Client: The target is a defensin-like protein from Fabeae, with this sequence: MAKCISNKIFSHVFIFVITFFTMQSTQVGASCSRIIGDCAKQNCQDTCRNFPGAAGGRGSCHYYNLCTCAFNFTPPTPKGQYACSMGLGLCDDTCDSKCCNERCAKTYVFYKATGSCMNAKERKYCICSYNN

The starting design is a 64-residue minibinder: NPSEEEQEEEEKIQKEIDKIFATLIEEAKEALKDSSKEEREEVLKKLIKLQIKLRIAVIVAFSN

This is the structural model for those sequences.
């Protein structure tokens, strides 16, 4: 999305149109992203493109320079671990890990999401873990 | 690596998606208040799945 649609009215119309078109297509494969580490410590695009068991992923550093892979298919995941993760704002002195966990569970109701605060770059980030 | 301005742009879009879907979810709950619990939950689950897919689509748009 080249130009950010940030005003309330334009954002609502744009999001509604995008949502409507995505509902028209058959959804195949997993809706999965994963935060895999600091972009300063790796080439995010290369890591996501060559991810074991889920090649062809796309990487972004736009979430606070944390490498987030967007996968076409859920990558192989050890039993008992969440396959997917996504950032959901910041943690601060009013929102600790318990608050983050509640935020994640409430936002992604029915996906058994959990959350915890992750320390990076002098900030704490609320990271939601989910399975799709 | 993206600039601080580019990071703020994506985060703003992601927040707007979340706000819009929060509204859509509340509207769906009201529209389905007389429906069975199972039907209501199925619709809400699909809306949240679309929210997740849309957030991921934004990540892809900001890749590269």
């Amino acid at each position: 999305m080249a130009k950010c649609i940030s005003n309330k009215i334009f954002s609502h119309v744009f999001i509604f149109v995008i949502t409507f078109f995505t509902m028209q297509s058959t959804q195949v494969g997993a809706s999965c992203s994963r935060i895999i580490g600091d972009c300063a410590k790796q080439n995010c695009q290369d890591t996501c493109r060559n991810f074991p068991g889920a090649a062809g992923g796309r990487g972004s550093c736009h979430y606070y320079n944390l490498c987030t892979c967007a996968f076409n298919f859920t990558p192989p995941t050890p039993k008992g671990q969440y396959a997917c993760s996504m950032g959901l704002g910041l943690c601060d002195d009013t929102c600790d890990s318990k608050c983050c966990n509640e935020r994640c569970a409430k936002t992604y109701v029915f996906y058994k999401a959990t959350g915890s605060c992750m320390n990076a770059k002098e900030r704490k980030y609320c990271i939601c873990s989910y399975n799709n | 690596n993206p600039s601080e301005e580019e990071q703020e742009e994506e985060e703003k879009i992601q927040k707007e998606i979340d706000k819009i879907f929060a509204t859509l979810i509340e509207e769906a709950k009201e529209a389905l208040k007389d429906s069975s619990k199972e039907e209501r939950e199925e619709v809400l689950k699909k809306l949240i799945k679309l929210q997740i897919k849309l957030r991921i689509a934004v990540i892809v748009a900001f890749s590269n």

How does it sit on the target?

Consultant: Both the structures and the effect of each replacement are computed, not measured. The binder has two helices. Along helix 2, E41, L44, K45 and I48 lie against the target loop Y108 to Y111. Binder I52 meets target Y108 and Y130, and binder I56 nestles among target S31, C32, S33, A70 and M86. The binder's P2, Q7, E10 and F62 gather around target H62, while its I20 and F21 rest on target I15.

Client: The first trial is I56->P, in helix 2. How does it fare?

Consultant: It scores far below the starting design. Isoleucine fills the space between target S31, A70 and M86, whereas with proline the binder cannot be placed reliably. Proline lacks the backbone NH that a helix needs, so it probably distorts helix 2 as well as removing that packing.

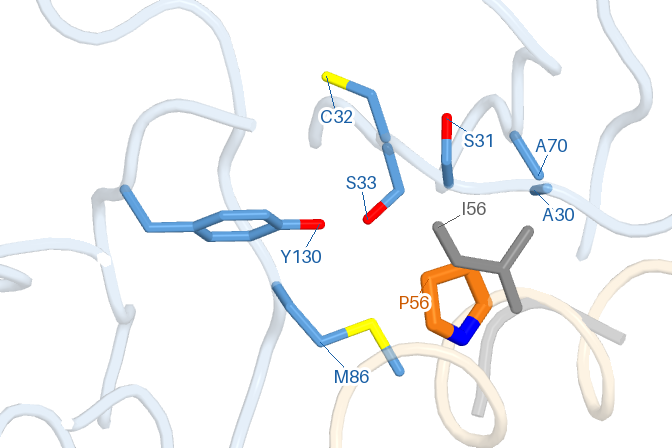
I56->P near target S31, A70 and M86, with the old side chain gray, the new one orange and target residues blue. The close-ups each come from a single predicted structure, whose polar contacts are dashed; the discussion ignores those that don't recur across predictions.

Client: What about E16->T, in helix 1?

Consultant: The score is essentially unchanged. Neither side chain keeps a consistent contact with the target, which may explain it. Elsewhere, binder Q7 slips off target Y64 at no evident cost.

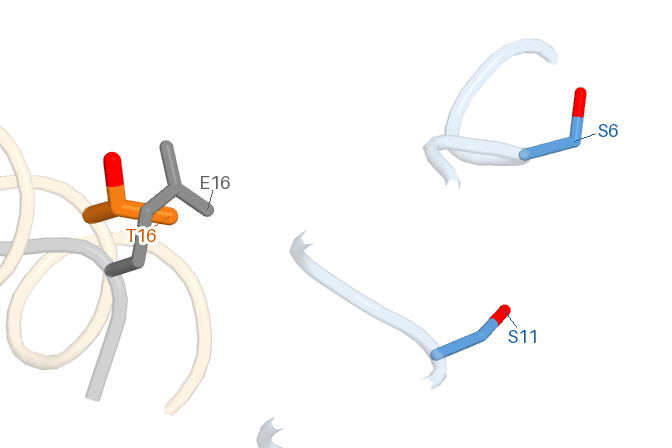
E16->T, shown with target S6 and S11.

Client: And R55->K, in helix 2?

Consultant: It scores level with the start. Arginine lies against target M86 and hydrogen-bonds to the backbone of target G87. Lysine loses that bond, but keeps M86 and reaches target Y108, so either long, positive side chain seems to serve.

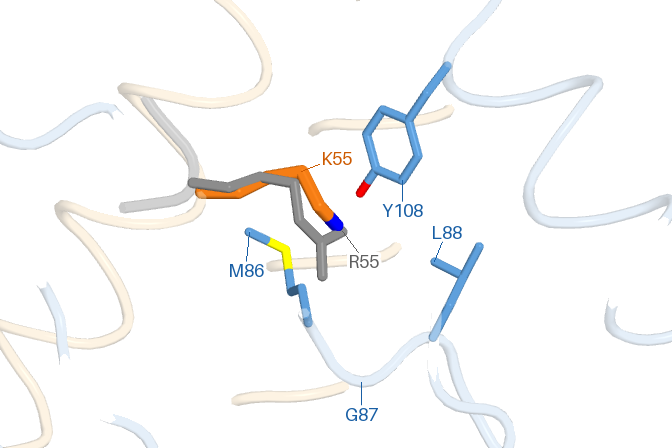
R55->K beside target M86, G87 and Y108.

Client: What does N1->D do at the binder's N-terminus?

Consultant: It makes no appreciable difference to the score. Asparagine only grazes target C39, C61 and N65, so there is probably little to lose when aspartate finds no regular partner. At the other end, binder S63 gains a backbone hydrogen bond to target Q45.

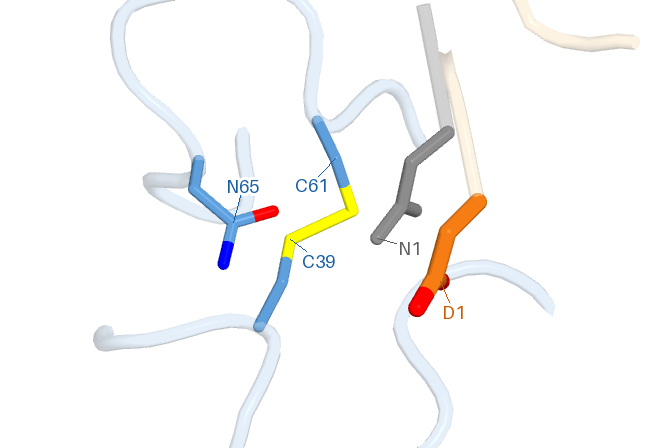
N1->D with target C39, C61 and N65.

Client: K53->E reverses a charge in helix 2. What happens?

Consultant: Predicted stability stays about the same. Both residues lean on target S31, suggesting that this contact depends on the side chain's carbon stem more than its charge. Binder I52 also picks up S31, while binder K45 loses its backbone hydrogen bond to target Y111.

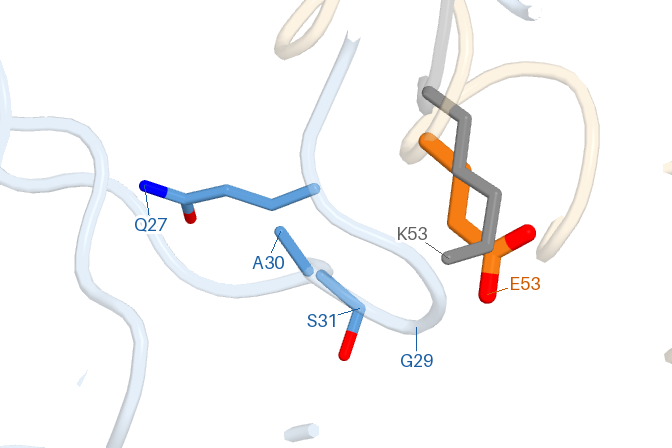
K53->E near target G29, A30 and S31.

Client: How about I52->T, in the same helix?

Consultant: It is predicted to destabilize the complex greatly. Isoleucine sits against target Y108 and Y130, and with threonine no trustworthy arrangement of the complex emerges. Threonine is smaller and polar, so it likely covers those aromatic rings poorly and puts a hydroxyl where a hydrocarbon fits better.

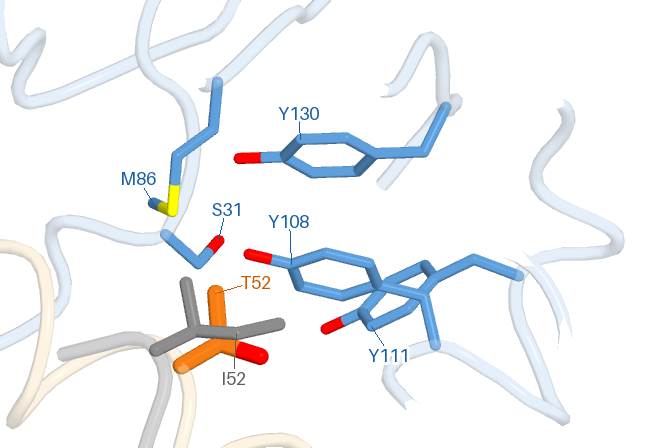
I52->T among target Y108, Y111 and Y130.

Client: What comes of K12->I, in helix 1?

Consultant: It is neither superior nor inferior by the score. Both lysine and isoleucine lack a lasting contact with the target, so the added hydrophobic surface apparently has nothing to cover.

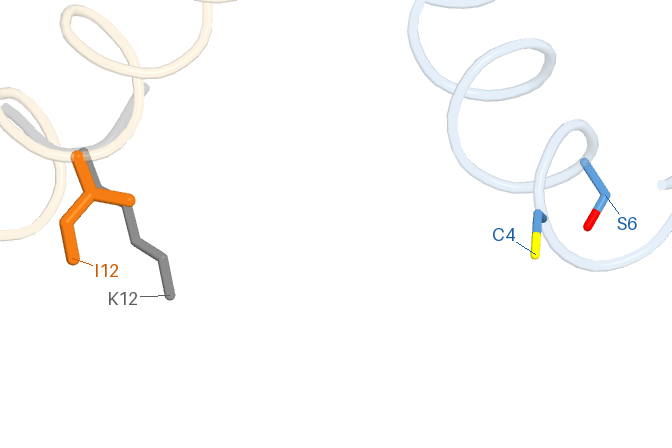
K12->I, shown with target C4 and S6.

Client: And E10->I, also in helix 1?

Consultant: It scores about even with the starting design, which is still the current lead. Glutamate hydrogen-bonds to target S60 and touches target H62, while isoleucine keeps only H62. Binder I59 and S63 take up contacts with S60, perhaps compensating, although S63 loses its hydrogen bond to target R58.

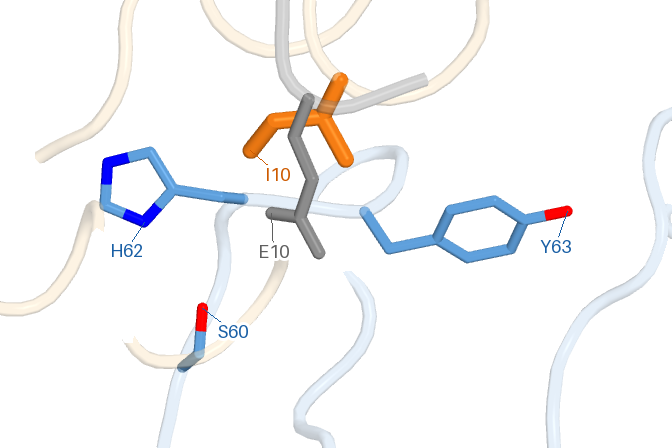
E10->I beside target S60, H62 and Y63.

Client: What about E10->F at that position?

Consultant: It scores far above the start and becomes the current lead. Phenylalanine gives up the bond to target S60 but lies against both H62 and Y63 of the target. Binder E11 also reaches Y63, and binder I20 meets target F14. Since isoleucine brings no gain, hydrophobicity alone seems insufficient. The likely advantage is a broad, flat ring that spans two aromatic neighbours.

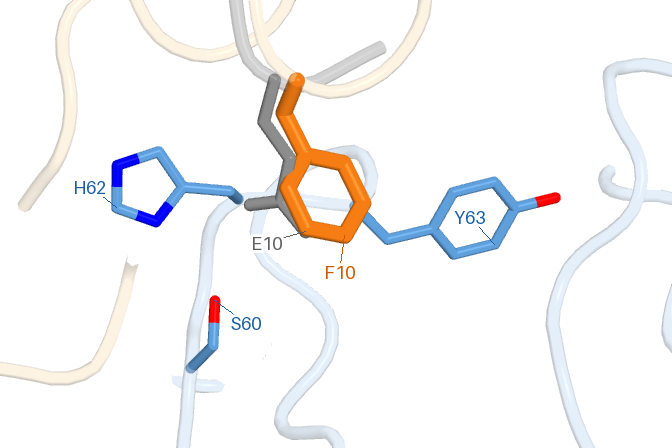
E10->F beside target S60, H62 and Y63.

Client: With F10 carried forward, how does A61->F do, late in helix 2?

Consultant: It matches the current lead by the score. Neither alanine nor phenylalanine engages the target steadily here, so an aromatic ring appears to need a partner to be useful. Nearby, binder N64 trades a backbone hydrogen bond to target Q45 for a hydrogen bond to target R58.

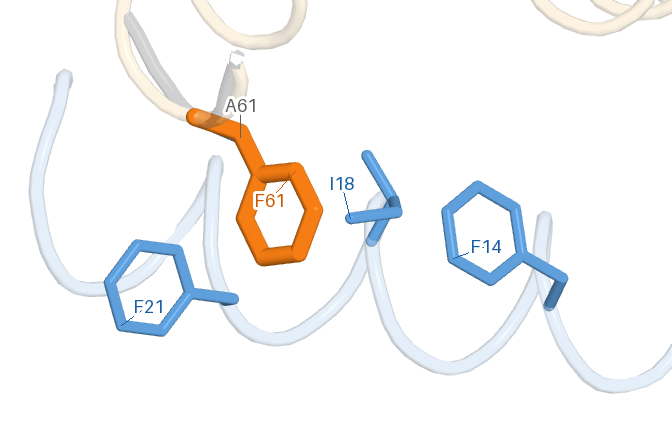
A61->F with target F14, I18 and F21.

Client: And next door, V60->D?

Consultant: The score hardly moves. Valine rests against target R58, and aspartate keeps that contact while adding a salt bridge to it. The cost of stripping water from the charges may cancel the gain, as may the lost contacts of binder I48 with target V109 and binder N64 with target Q45.

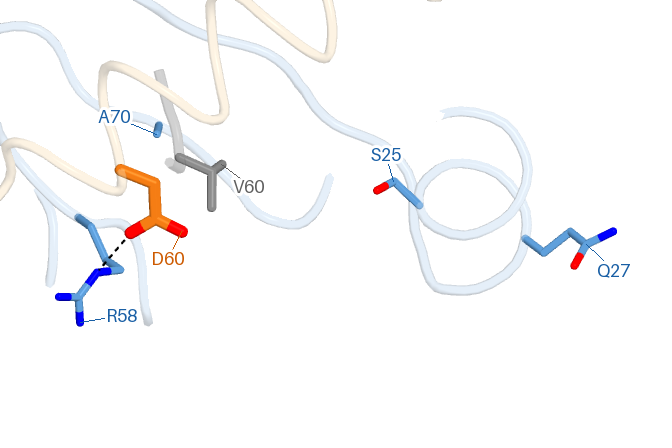
V60->D near target R58 and A70.

Client: What does S63->A do in the binder's C-terminal loop?

Consultant: It leaves predicted stability much as it is. Serine hydrogen-bonds to target R58, whereas alanine simply sits against it, so the hydroxyl looks dispensable.

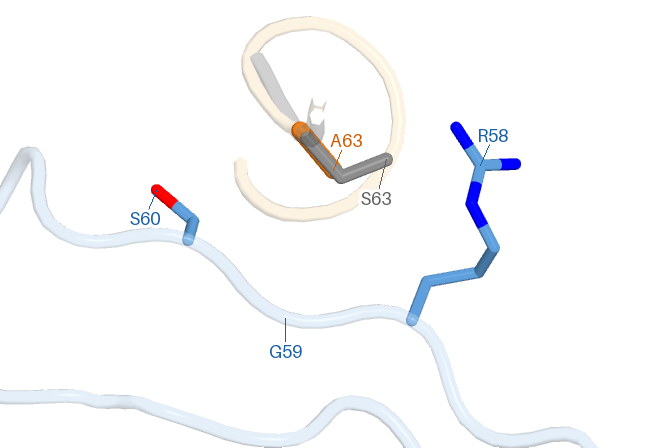
S63->A beside target R58, G59 and S60.

Client: Back at the N-terminus, how does N1->Q compare?

Consultant: It scores on a par with the current lead. Asparagine just brushes target N65, and the longer glutamine forms a hydrogen bond to it. Other contacts appear too, including binder K46 with target M23. A bond at a mobile chain end is probably worth little, which fits the neutral result for aspartate there.

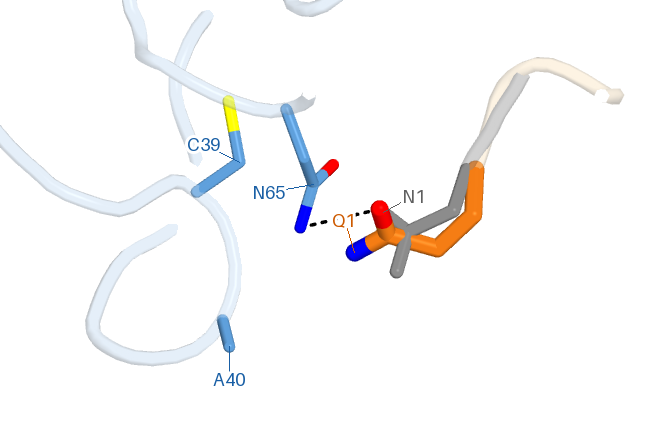
N1->Q with target C39, A40 and N65, the old binder overlaid on the new pose.

Client: What about Q7->I, early in helix 1?

Consultant: It is superior by the score, so the current lead now carries Q7->I + E10->F. In the previous lead, glutamine touches only target H62, while isoleucine touches both H62 and target Y64. A branched hydrocarbon plausibly fits those rings better than a polar amide, extending the patch made by binder F10 one turn away. Elsewhere, binder I59 gains target T68 and binder I20 loses target F14.

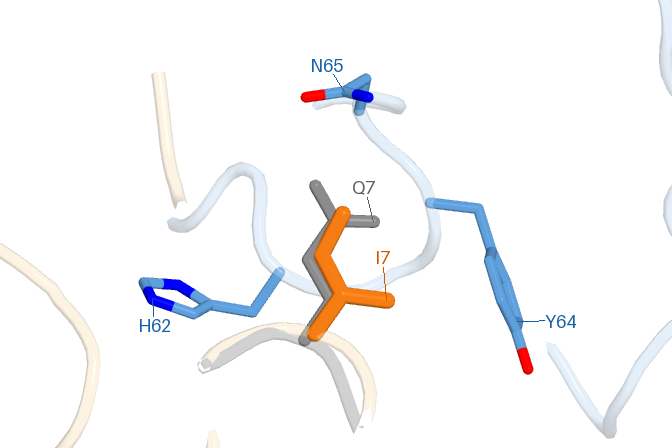
Q7->I beside target H62, Y64 and N65.

Client: How does F10->P fare in that helix?

Consultant: It is far inferior to the current lead by the score. Proline keeps target H62 but loses target Y63. Binder P2 and I7 also come off H62, and new contacts from binder E8, E11 and E27 do not make up for it. Beyond removing the aromatic ring, proline probably bends helix 1 and displaces its neighbours. F10 stays.

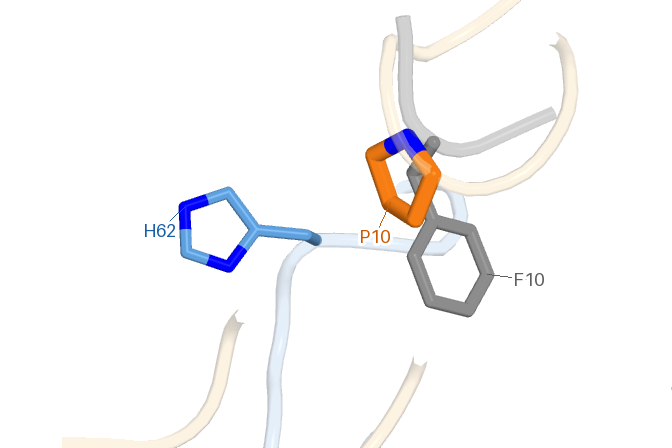
F10->P with target H62, the old binder overlaid on the new pose.

Client: And A61->N, in helix 2?

Consultant: It scores about the same as the current lead. Like alanine and phenylalanine, asparagine finds no stable partner on the target, so this position seems to matter little. Distant new contacts, binder L24 with target I15 and binder E27 with target H12, bring no evident benefit.

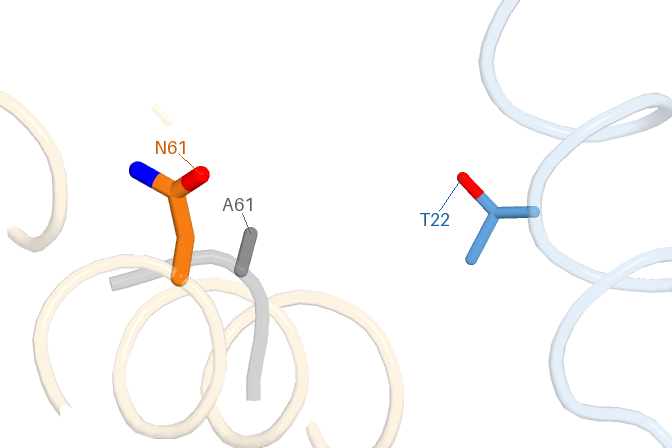
A61->N, shown with target T22.

Client: What happens with E27->W, in helix 1?

Consultant: No real change in stability is predicted. Glutamate has no persistent contact, while tryptophan settles against target F14. Binder A31, L32 and K49 also gain target S11, I15 and Y111, respectively. The contacts do not explain why this extra packing earns nothing.

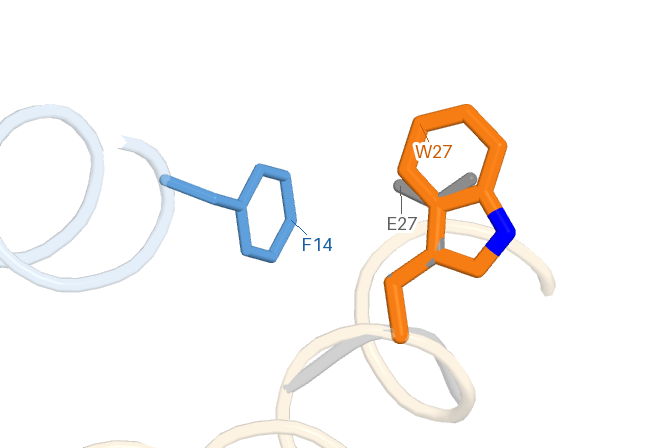
E27->W with target F14, the old binder overlaid on the new pose.

Client: Which design is best overall?

Consultant: The one with Q7->I + E10->F, which scores far above the start and has a confidently predicted interface: NPSEEEIEEFEKIQKEIDKIFATLIEEAKEALKDSSKEEREEVLKKLIKLQIKLRIAVIVAFSN

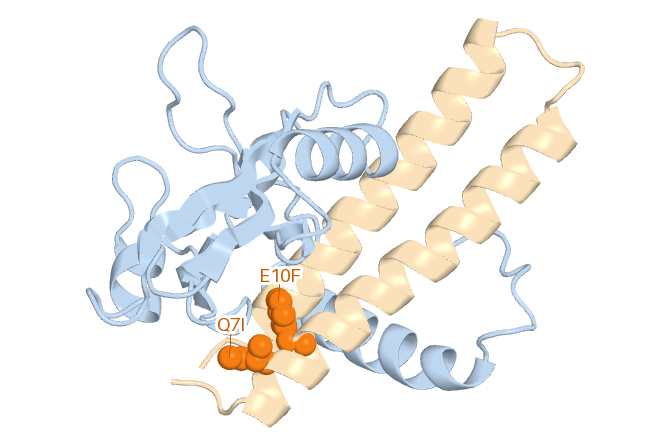
The whole final complex, with the target pale blue, the binder pale orange and the replaced side chains I7 and F10 as orange spheres.

Client: So what does this target want from a binder?

Consultant: The predictions favor nonpolar packing on two aromatic regions. On the target loop H62 to Y64, they favor an aromatic ring at binder position 10 and a branched hydrophobic side chain at position 7. Around target Y108 to Y111 and Y130, they favor an intact helix 2 with a hydrophobic residue such as isoleucine at position 52. Binder I48 and I56 extend that face, with I56 reaching target A70 and M86, although position 48 is untested and position 56 is tested only with proline.

They disfavor proline at binder positions 10 and 56, and a small polar residue at 52. Binder positions 53, 55, 60 and 63 touch the target yet tolerate the replacements tried, and those at 1, 12, 16, 27 and 61 make little difference. An added hydrogen bond or salt bridge need not help: here the predicted gains in binding come from side chains that each span two of the target's aromatic rings.